# Side-chain substitutions in a minibinder against a universal stress protein

The target is a universal stress protein from Actinomycetes: MTVAVAYDAKPEGRAAVEAALEWAGLHETSVVVLHVEETGRAGTAGVAATPAAVRAVETQIETIAASRLGQPAPTWSVVSSTAAGDVASILLQLAAKSGAELLVVGSRRRSEIGKFFLGRVAQRVLLDSPVPVLVVKTE

The starting design is a 71-residue minibinder: RRRRYVPIRRVRVELPGRPRTLFIVESKPDRGESDEELIDFARDIVRQLLENGLLPAGEKYRLVVEDVFVR

Predicted structure:
């Protein structure tokens, strides 16, 4: 069984990966990290990212996984693709291709009163996902 | 008493017109969140979808609170 997670370098993306790794450890599953590179050219949308771009994301995920003290990391991998403006559509395509049965997305804490807000891309992904979406809090 | 599994609390949000759960939220095993906090989080997500016109006004939905056990 595989869990997918939508990742960017923002705090909510990092929190999503942390939660996906924890969830996968508890449920004995693997993780696929979905990353989308935005481009300025529509003709390059949906094309697999370069190996260098994938390695950059892998390095970021390695750092997140290492920060989880005392917990062995589950198996994880990164897939990255390009988008010209419609990040949600590309994320959904990647999730579908991964065969994952769960998709993890992050949310942001807005204030000290405990309110959390879901970004517009995540809202679109939540509604259109072919699989259940786990929404996680940012610490 | 013997240590048993720590339950994960889950709130599942369901729409009656869809074949699957819309989304779930969970409390992490070591954070001690209350059911009310988790329910409020789920409701805030639904409220945002309604406010942004991503769910139609009057869309019926259900929150199901459950335990998930892990080993």
């Amino acid at each position: 069984m595989t869990v997918a997670v939508a990742y960017d370098a923002k705090p909510e993306g990092r929190a999503a990966v942390e939660a996906a790794l924890e969830w996968a450890g508890l449920h004995e599953t693997s993780v696929v990290v979905l990353h989308v590179e935005e481009t300025g050219r529509a003709g390059t949308a949906g094309v697999a990212a370069t190996p260098a771009a994938v390695r950059a994301v892998e390095t970021q995920i390695e750092t997140i996984a290492a920060s989880r003290l005392g917990q062995p990391a589950p198996t994880w991998s990164v897939v990255s693709s390009t988008a010209a403006g419609d990040v949600a559509s590309i994320l959904l395509q990647l999730a579908a291709k991964s065969g994952a049965e769960l998709l993890v997305v992050g949310s942001r804490r807005r204030s000290e009163i405990g309110k959390f807000f879901l970004g517009r891309v995540a809202q679109r992904v939540l509604l259109d996902s072919p699989v259940p979406v786990l929404v996680v809090k940012t610490e | 008493r013997r240590r048993r599994y720590v339950p994960i609390r889950r709130v599942r949000v369901e729409l009656p017109g869809r074949p699957r759960t819309l989304f779930i939220v969970e409390s992490k095993p070591d954070r001690g969140e209350s059911d009310e906090e988790l329910i409020d989080f789920a409701r805030d997500i639904v409220r945002q979808l309604l406010e942004n016109g991503l769910l139609p006004a009057g869309e019926k939905y259900r929150l199901v609170v459950e335990d998930v056990f892990v080993r």

The binder's second strand pairs with the target strand running from Val133 to Val136. On one side lies a target helix bearing Glu22, Trp23 and Leu26. On the other, the binder's helix meets the target's Phe116, Phe117 and Leu118 loop, near a helix carrying Gln123, Leu126 and Leu127.

All structures and binding changes here are computed, with nothing measured at the bench. Each round makes substitutions in the template, meaning the best design so far.

## Round 1: arginine 20 to phenylalanine, phenylalanine 23 to tryptophan

The binder's loop residue Arg20 grazes target Ser129 and Val131, while Phe23, on the pairing strand, rests against target Leu126, Val133 and Val135.

The pair is predicted to destabilize the complex greatly. Phe20 only brushes target Leu127, Trp23 moves to target Pro132, and the binder shifts, losing the backbone hydrogen bonds of its Ile24. The indole is probably too bulky for the space phenylalanine occupies.

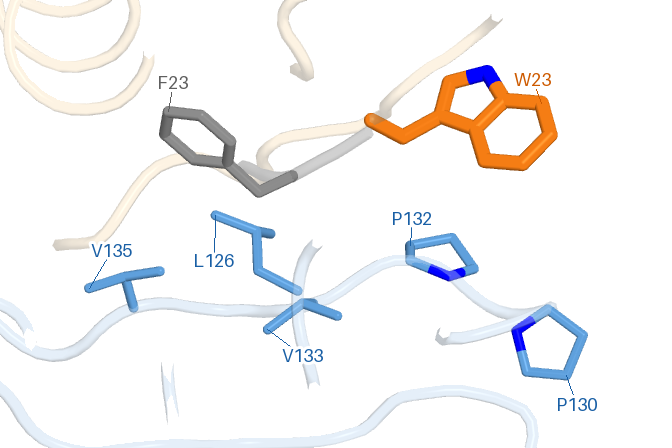
Phenylalanine 23 (gray) to tryptophan (orange), with target Leu126, Pro132, Val133 and Val135 in blue. Dashes in these pictures mark polar contacts in a single prediction; only those that persist from model to model count as bonds in the text.

## Round 2: arginine 10 to valine, valine 25 to proline

Arg10, on the binder's first strand, lightly touches target Trp23. Val25, on the pairing strand, skims target Leu134 and Val135.

A large destabilization is predicted, and the template stays. Val10 has no lasting contact, and although Pro25 meets target Leu134, binder Phe23 loses its hydrophobic partners. Proline restricts the backbone and lacks an amide hydrogen, so it may distort the strand.

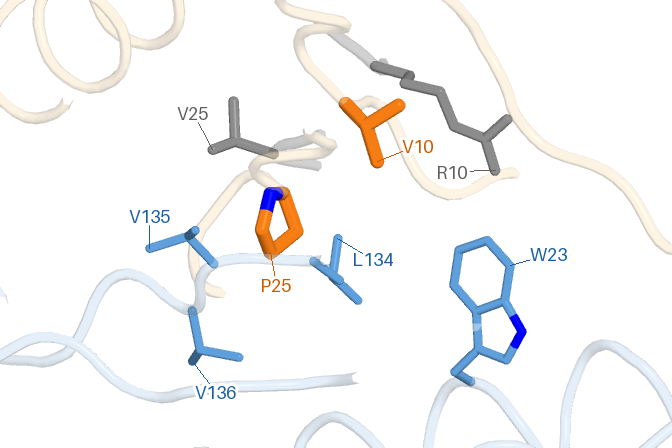
Valine 25 to proline and arginine 10 to valine, with target Trp23, Leu134, Val135 and Val136.

## Round 3: arginine 18 to glutamine, isoleucine 24 to valine

Binder Arg18 sits in a loop without a steady partner. Ile24 hydrogen-bonds backbone to backbone with target Val133 and Val135 and leans on Leu134.

Predicted stability is essentially unchanged, and neither substitution is kept. Gln18 stays free and Val24 reproduces the isoleucine's contacts, likely because both are beta-branched residues that suit a strand.

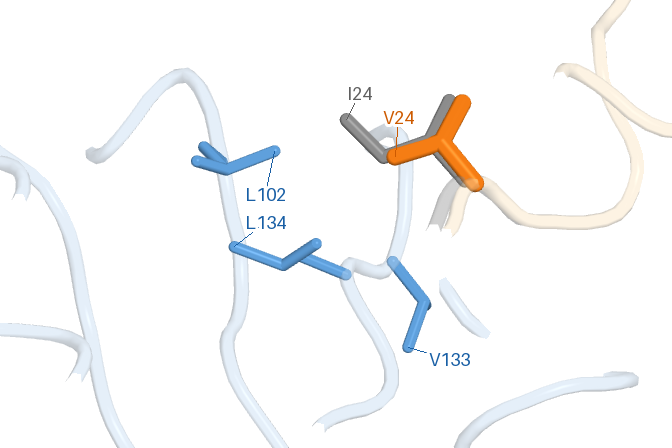
Isoleucine 24 to valine, with target Leu102, Val133 and Leu134.

## Round 4: threonine 21 to alanine, lysine 28 to arginine

These loop positions flank the binder's pairing strand. Thr21 just reaches target Pro132, and Lys28 lies against target Glu22.

Together the substitutions are predicted to stabilize the complex, and both enter the template. Ala21 has no steady contact, but Arg28 forms a salt bridge with target Glu22. Binder Arg31 also bridges to that glutamate and Arg3 to target Glu28, while Glu33 loses its bridge to target Lys137. Arginine's longer reach and broad guanidinium group plausibly suit the carboxylate, though neither substitution is tested alone.

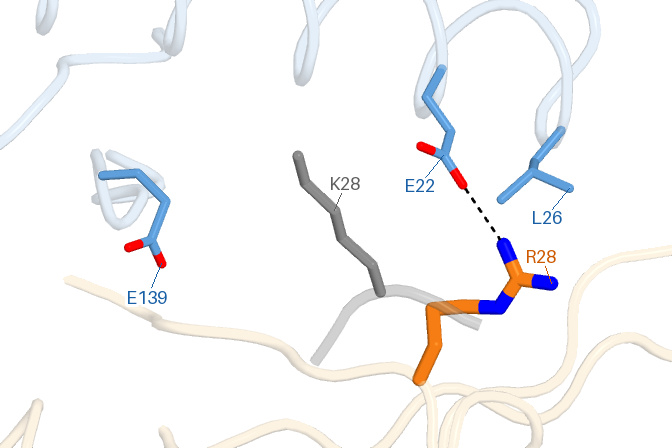
Lysine 28 to arginine, with target Glu22, Leu26 and Glu139.

## Round 5: arginine 28 to tyrosine, aspartate 44 to glutamate

Binder Arg28 holds the new salt bridge to target Glu22. Asp44, on the binder's helix, grazes target Lys115 and Phe116.

This variant is predicted to destabilize the complex severely. Tyr28 still lies against Glu22 but cannot pair with its charge, and Glu44 settles on target Phe116. Losing the salt bridge is a likely cost, although contacts elsewhere also rearrange.

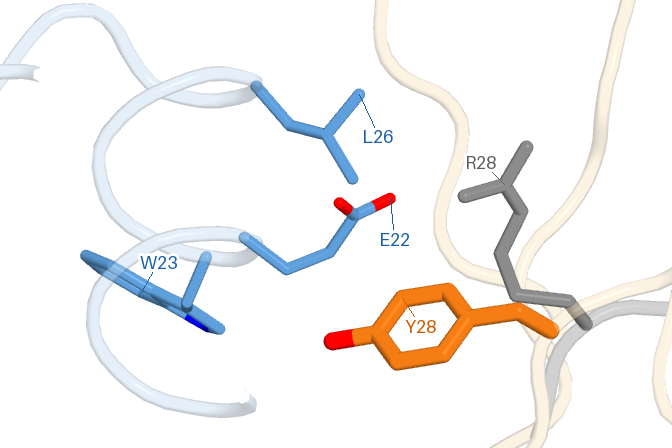
Arginine 28 to tyrosine, with target Glu22, Trp23 and Leu26.

## Round 6: phenylalanine 23 to leucine, glutamine 48 to asparagine

Binder Phe23 covers target Leu126, Val133 and Val135. Gln48, on the helix, touches target Phe117 and hydrogen-bonds to the backbone of Phe116 and Leu118.

The prediction is a more stable complex, so this becomes the template. Leu23 retains target Leu126 and Val135. Asn48 keeps the Phe117 and Leu118 interactions and trades the Phe116 bond for one to target Gln123. Binder Leu15 now reaches target Leu126, and Arg18 and Ala21 reach Leu127. The smaller side chains may let the binder seat more closely, but their contributions cannot be separated.

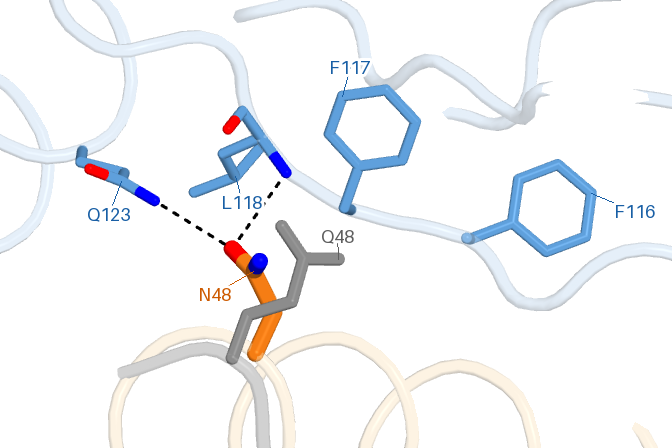
Glutamine 48 to asparagine, with target Phe116, Phe117, Leu118 and Gln123.

## Round 7: arginine 18 to histidine, leucine 54 to phenylalanine

Both binder loop residues rest on target Leu127, and Leu54 also meets target Gln123.

The substitutions are predicted to destabilize the complex and are dropped. His18 and Phe54 preserve those contacts, with Phe54 adding target Arg124, but binder Asn48 loses its hydrogen bonds. The larger ring may nudge the neighboring helix out of position.

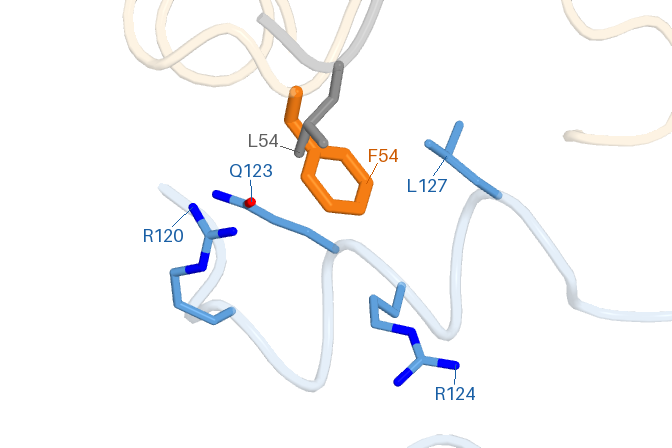
Leucine 54 to phenylalanine, with target Arg120, Gln123, Arg124 and Leu127.

## Round 8: glutamate 26 to tryptophan, arginine 71 to phenylalanine

Glu26, on the binder's pairing strand, hydrogen-bonds to target Trp23 and contacts Leu134. The binder's terminal Arg71 brushes target Leu26 and Glu28.

Predicted stability falls sharply. Phe71 finds no steady partner, while Trp26 spreads across target Ala19, Glu22, Trp23, Leu26 and Leu134. The added packing apparently fails to compensate, perhaps because the acceptor for the target's indole NH is gone.

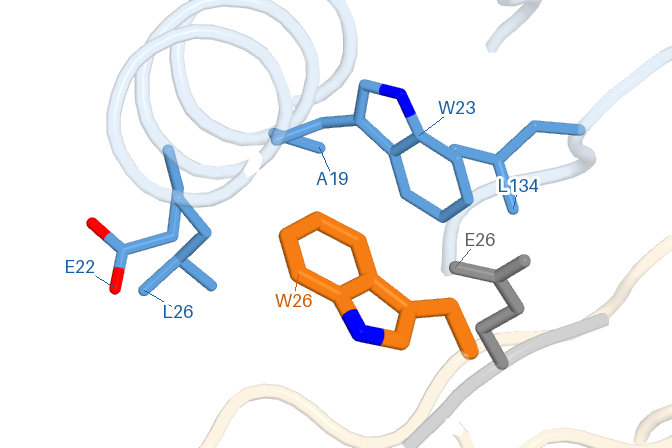
Glutamate 26 to tryptophan, with target Ala19, Glu22, Trp23, Leu26 and Leu134.

## Round 9: leucine 22 to valine, asparagine 52 to aspartate

At the start of the pairing strand, binder Leu22 touches target Pro132 and bonds to the backbone of Val133. Asn52, on the helix, now only skims target Gln123.

The complex is predicted to be about as stable as before, so the template stands. Val22 keeps the same interactions, and Asp52 hydrogen-bonds to Gln123. Position 22 probably works largely through its backbone, which valine supplies equally well.

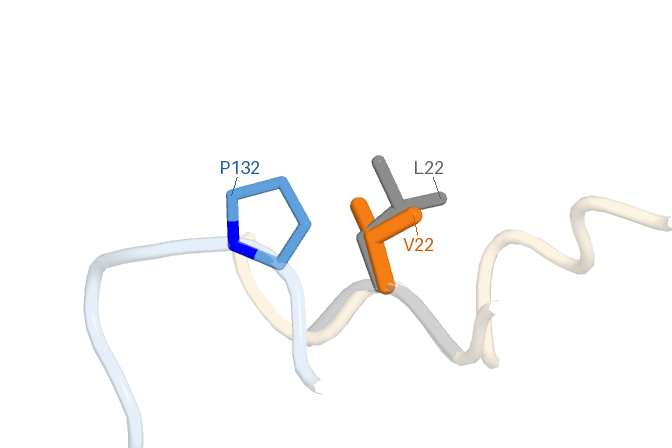
Leucine 22 to valine, with target Pro132.

## Round 10: phenylalanine 41 to leucine, leucine 49 to tyrosine

Both sit on the binder's helix. Phe41 nestles among target Ser107, Phe116, Val135, Val136 and Lys137, and Leu49 contacts target Gln123.

The pair is predicted to destabilize the complex strongly. The binder can no longer be placed reliably, so there are no new contacts to interpret. Leucine might underfill the aromatic site, tyrosine might crowd its surroundings, or both.

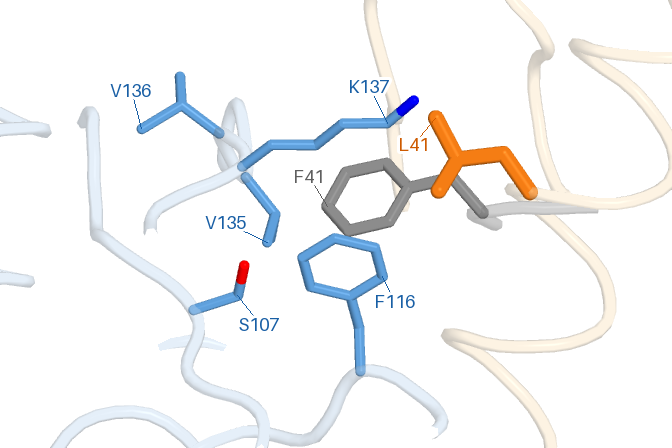
Phenylalanine 41 to leucine, with the variant overlaid on the template's pose beside target Ser107, Phe116, Val135, Val136 and Lys137.

## Round 11: leucine 23 to valine, glutamate 33 to aspartate

Binder Leu23 spans target Leu126 and Val135, while the loop residue Glu33 makes only glancing contact with target Lys137.

Here the model predicts a much less stable complex. Asp33 gains a salt bridge to Lys137, but Val23 no longer reaches Val135, and binder Leu15 and Ala21 lose target Leu126 and Leu127, respectively. Valine seems too short for this hydrophobic patch.

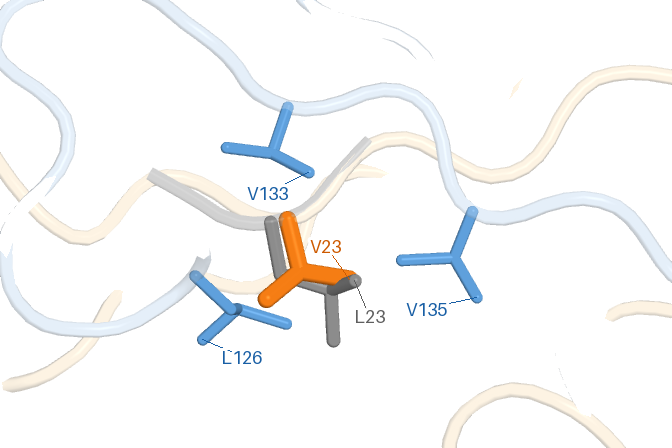
Leucine 23 to valine, with target Leu126, Val133 and Val135.

## Round 12: arginine 18 to phenylalanine, arginine 47 to leucine

Binder Arg18 lies on target Leu127, and Arg47, on the helix, lies alongside target Lys115.

Little changes in predicted stability, and the template is retained. Phe18 keeps the Leu127 contact, Leu47 has no steady partner, and binder Asn48 loses its bond to target Leu118. Neither arginine's charge appears essential.

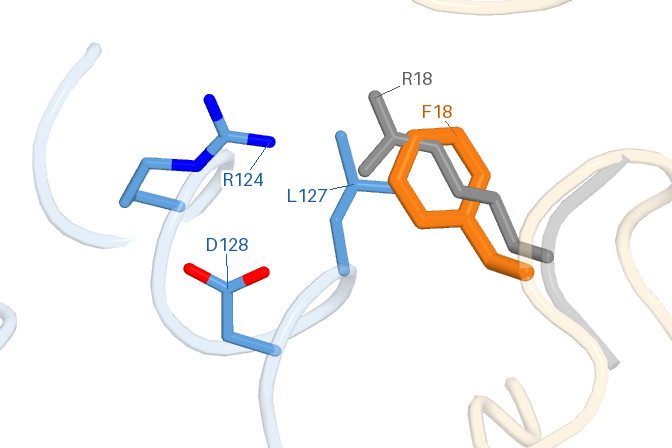
Arginine 18 to phenylalanine, with target Arg124, Leu127 and Asp128.

## Round 13: arginine 10 to asparagine, proline 29 to lysine

Binder Arg10 grazes target Trp23. Pro29, in the loop after the pairing strand, sits against target Glu22 and Leu26.

These substitutions are predicted to destabilize the complex substantially. Neither new residue holds a target contact, and binder Arg28 loses target Ala19. Proline may shape the loop that presents Arg28, though Arg10 could matter too, since its replacement in round 2 also accompanies a large loss.

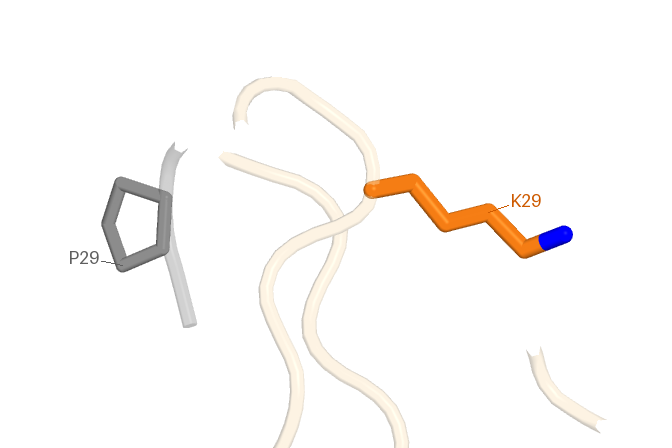
Proline 29 to lysine, with the old binder overlaid on the new pose and no target residue near enough to draw.

## Round 14: glutamate 26 to arginine, asparagine 52 to glutamine

Binder Glu26 accepts the hydrogen bond from target Trp23 and touches Leu134, while Asn52 is at the edge of target Gln123.

A steep loss of stability is predicted. Gln52 remains marginal. Arg26 touches Trp23 and Leu134 without the hydrogen bond and forms a salt bridge with target Glu22, while binder Arg28 loses its own. The two arginines likely compete for the same carboxylate.

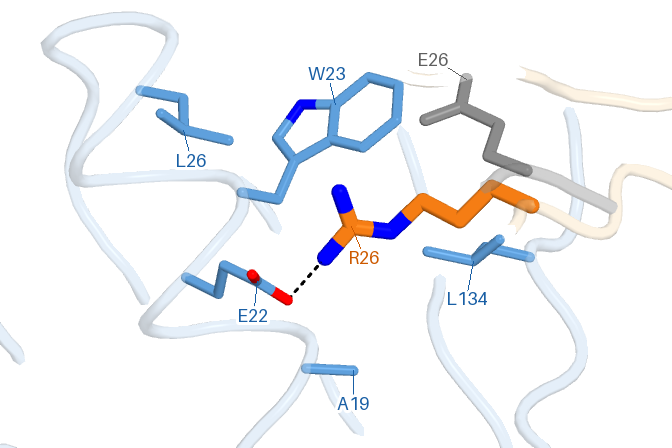
Glutamate 26 to arginine, with target Ala19, Glu22, Trp23, Leu26 and Leu134.

## Round 15: isoleucine 24 to proline, arginine 28 to methionine

Binder Ile24 pairs with the backbone of target Val133 and Val135. Arg28 touches target Ala19 and bridges to Glu22.

The combination is predicted to destabilize the complex heavily. The binder shifts, Pro24 scarcely reaches Val133, and Met28 keeps only Ala19. Proline cannot donate a backbone hydrogen bond and methionine has no charge, so either could account for the loss.

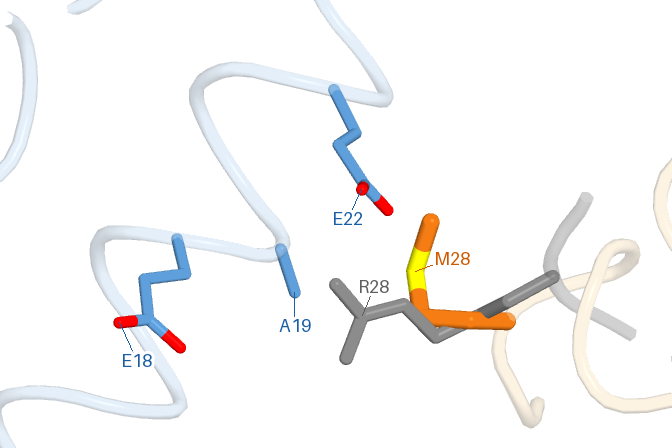
Arginine 28 to methionine, with target Glu18, Ala19 and Glu22.

## Round 16: isoleucine 8 to histidine, proline 29 to histidine

Ile8, on the binder's first strand, brushes target Leu26 and His27. Pro29 rests on target Glu22 and Leu26.

The histidines are predicted to destabilize the complex and are not kept. His8 meets target Leu26, His29 makes a backbone hydrogen bond to target Glu22, and binder Arg18 gains a salt bridge to target Asp128. These gains do not explain the result, though a looser loop without proline might.

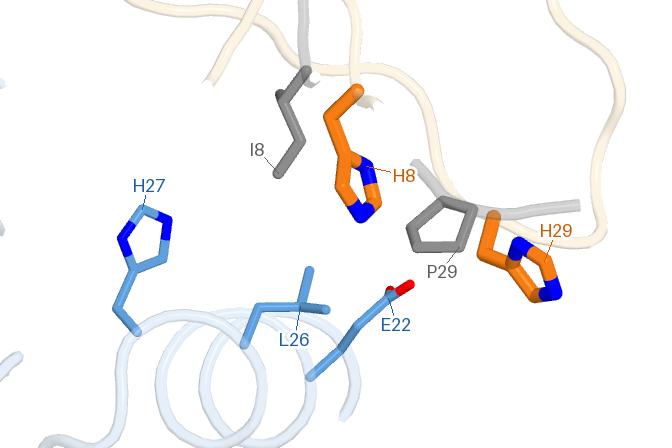
Proline 29 to histidine and isoleucine 8 to histidine, with target Glu22, Leu26 and His27.

## The final design and what the target wants

The best design is the round 6 template, which is predicted to form a more stable complex than the start and has a confidently modelled interface. It carries threonine 21 to alanine, phenylalanine 23 to leucine, lysine 28 to arginine and glutamine 48 to asparagine.

Its sequence is: RRRRYVPIRRVRVELPGRPRALLIVESRPDRGESDEELIDFARDIVRNLLENGLLPAGEKYRLVVEDVFVR

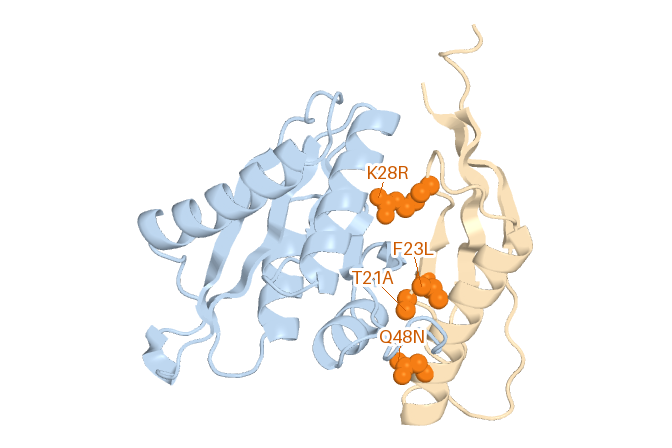
The whole final complex, with the target pale blue, the binder pale orange and the side chains that differ from the start as orange spheres.

Because the substitutions come in pairs, the preferences at individual positions are inferences. The predictions favor a regular binder strand whose positions 22 and 24 pair with the backbone around target Val133 and Val135, with valine tolerated at either. Between them, position 23 suits a medium-sized hydrophobic residue such as leucine, able to reach both target Leu126 and Val135.

Facing target Glu22 and Trp23, the favored arrangement is a hydrogen-bond acceptor at binder position 26, arginine at 28 and proline at 29. On the binder's helix, the best model uses Phe41 and Ile45 to cover target Phe116 and Val135, and Asn48 to link target Leu118 and Gln123. Binder leucines at 49 and 54 also rest on Gln123, while positions 18, 47 and 52 look more permissive.

The predictions argue against proline in the pairing strand, tryptophan or valine at 23, tryptophan or arginine at 26, and an uncharged residue at 28. They also suggest caution about shrinking Phe41, replacing Arg10 or putting aromatic rings at 49 or 54.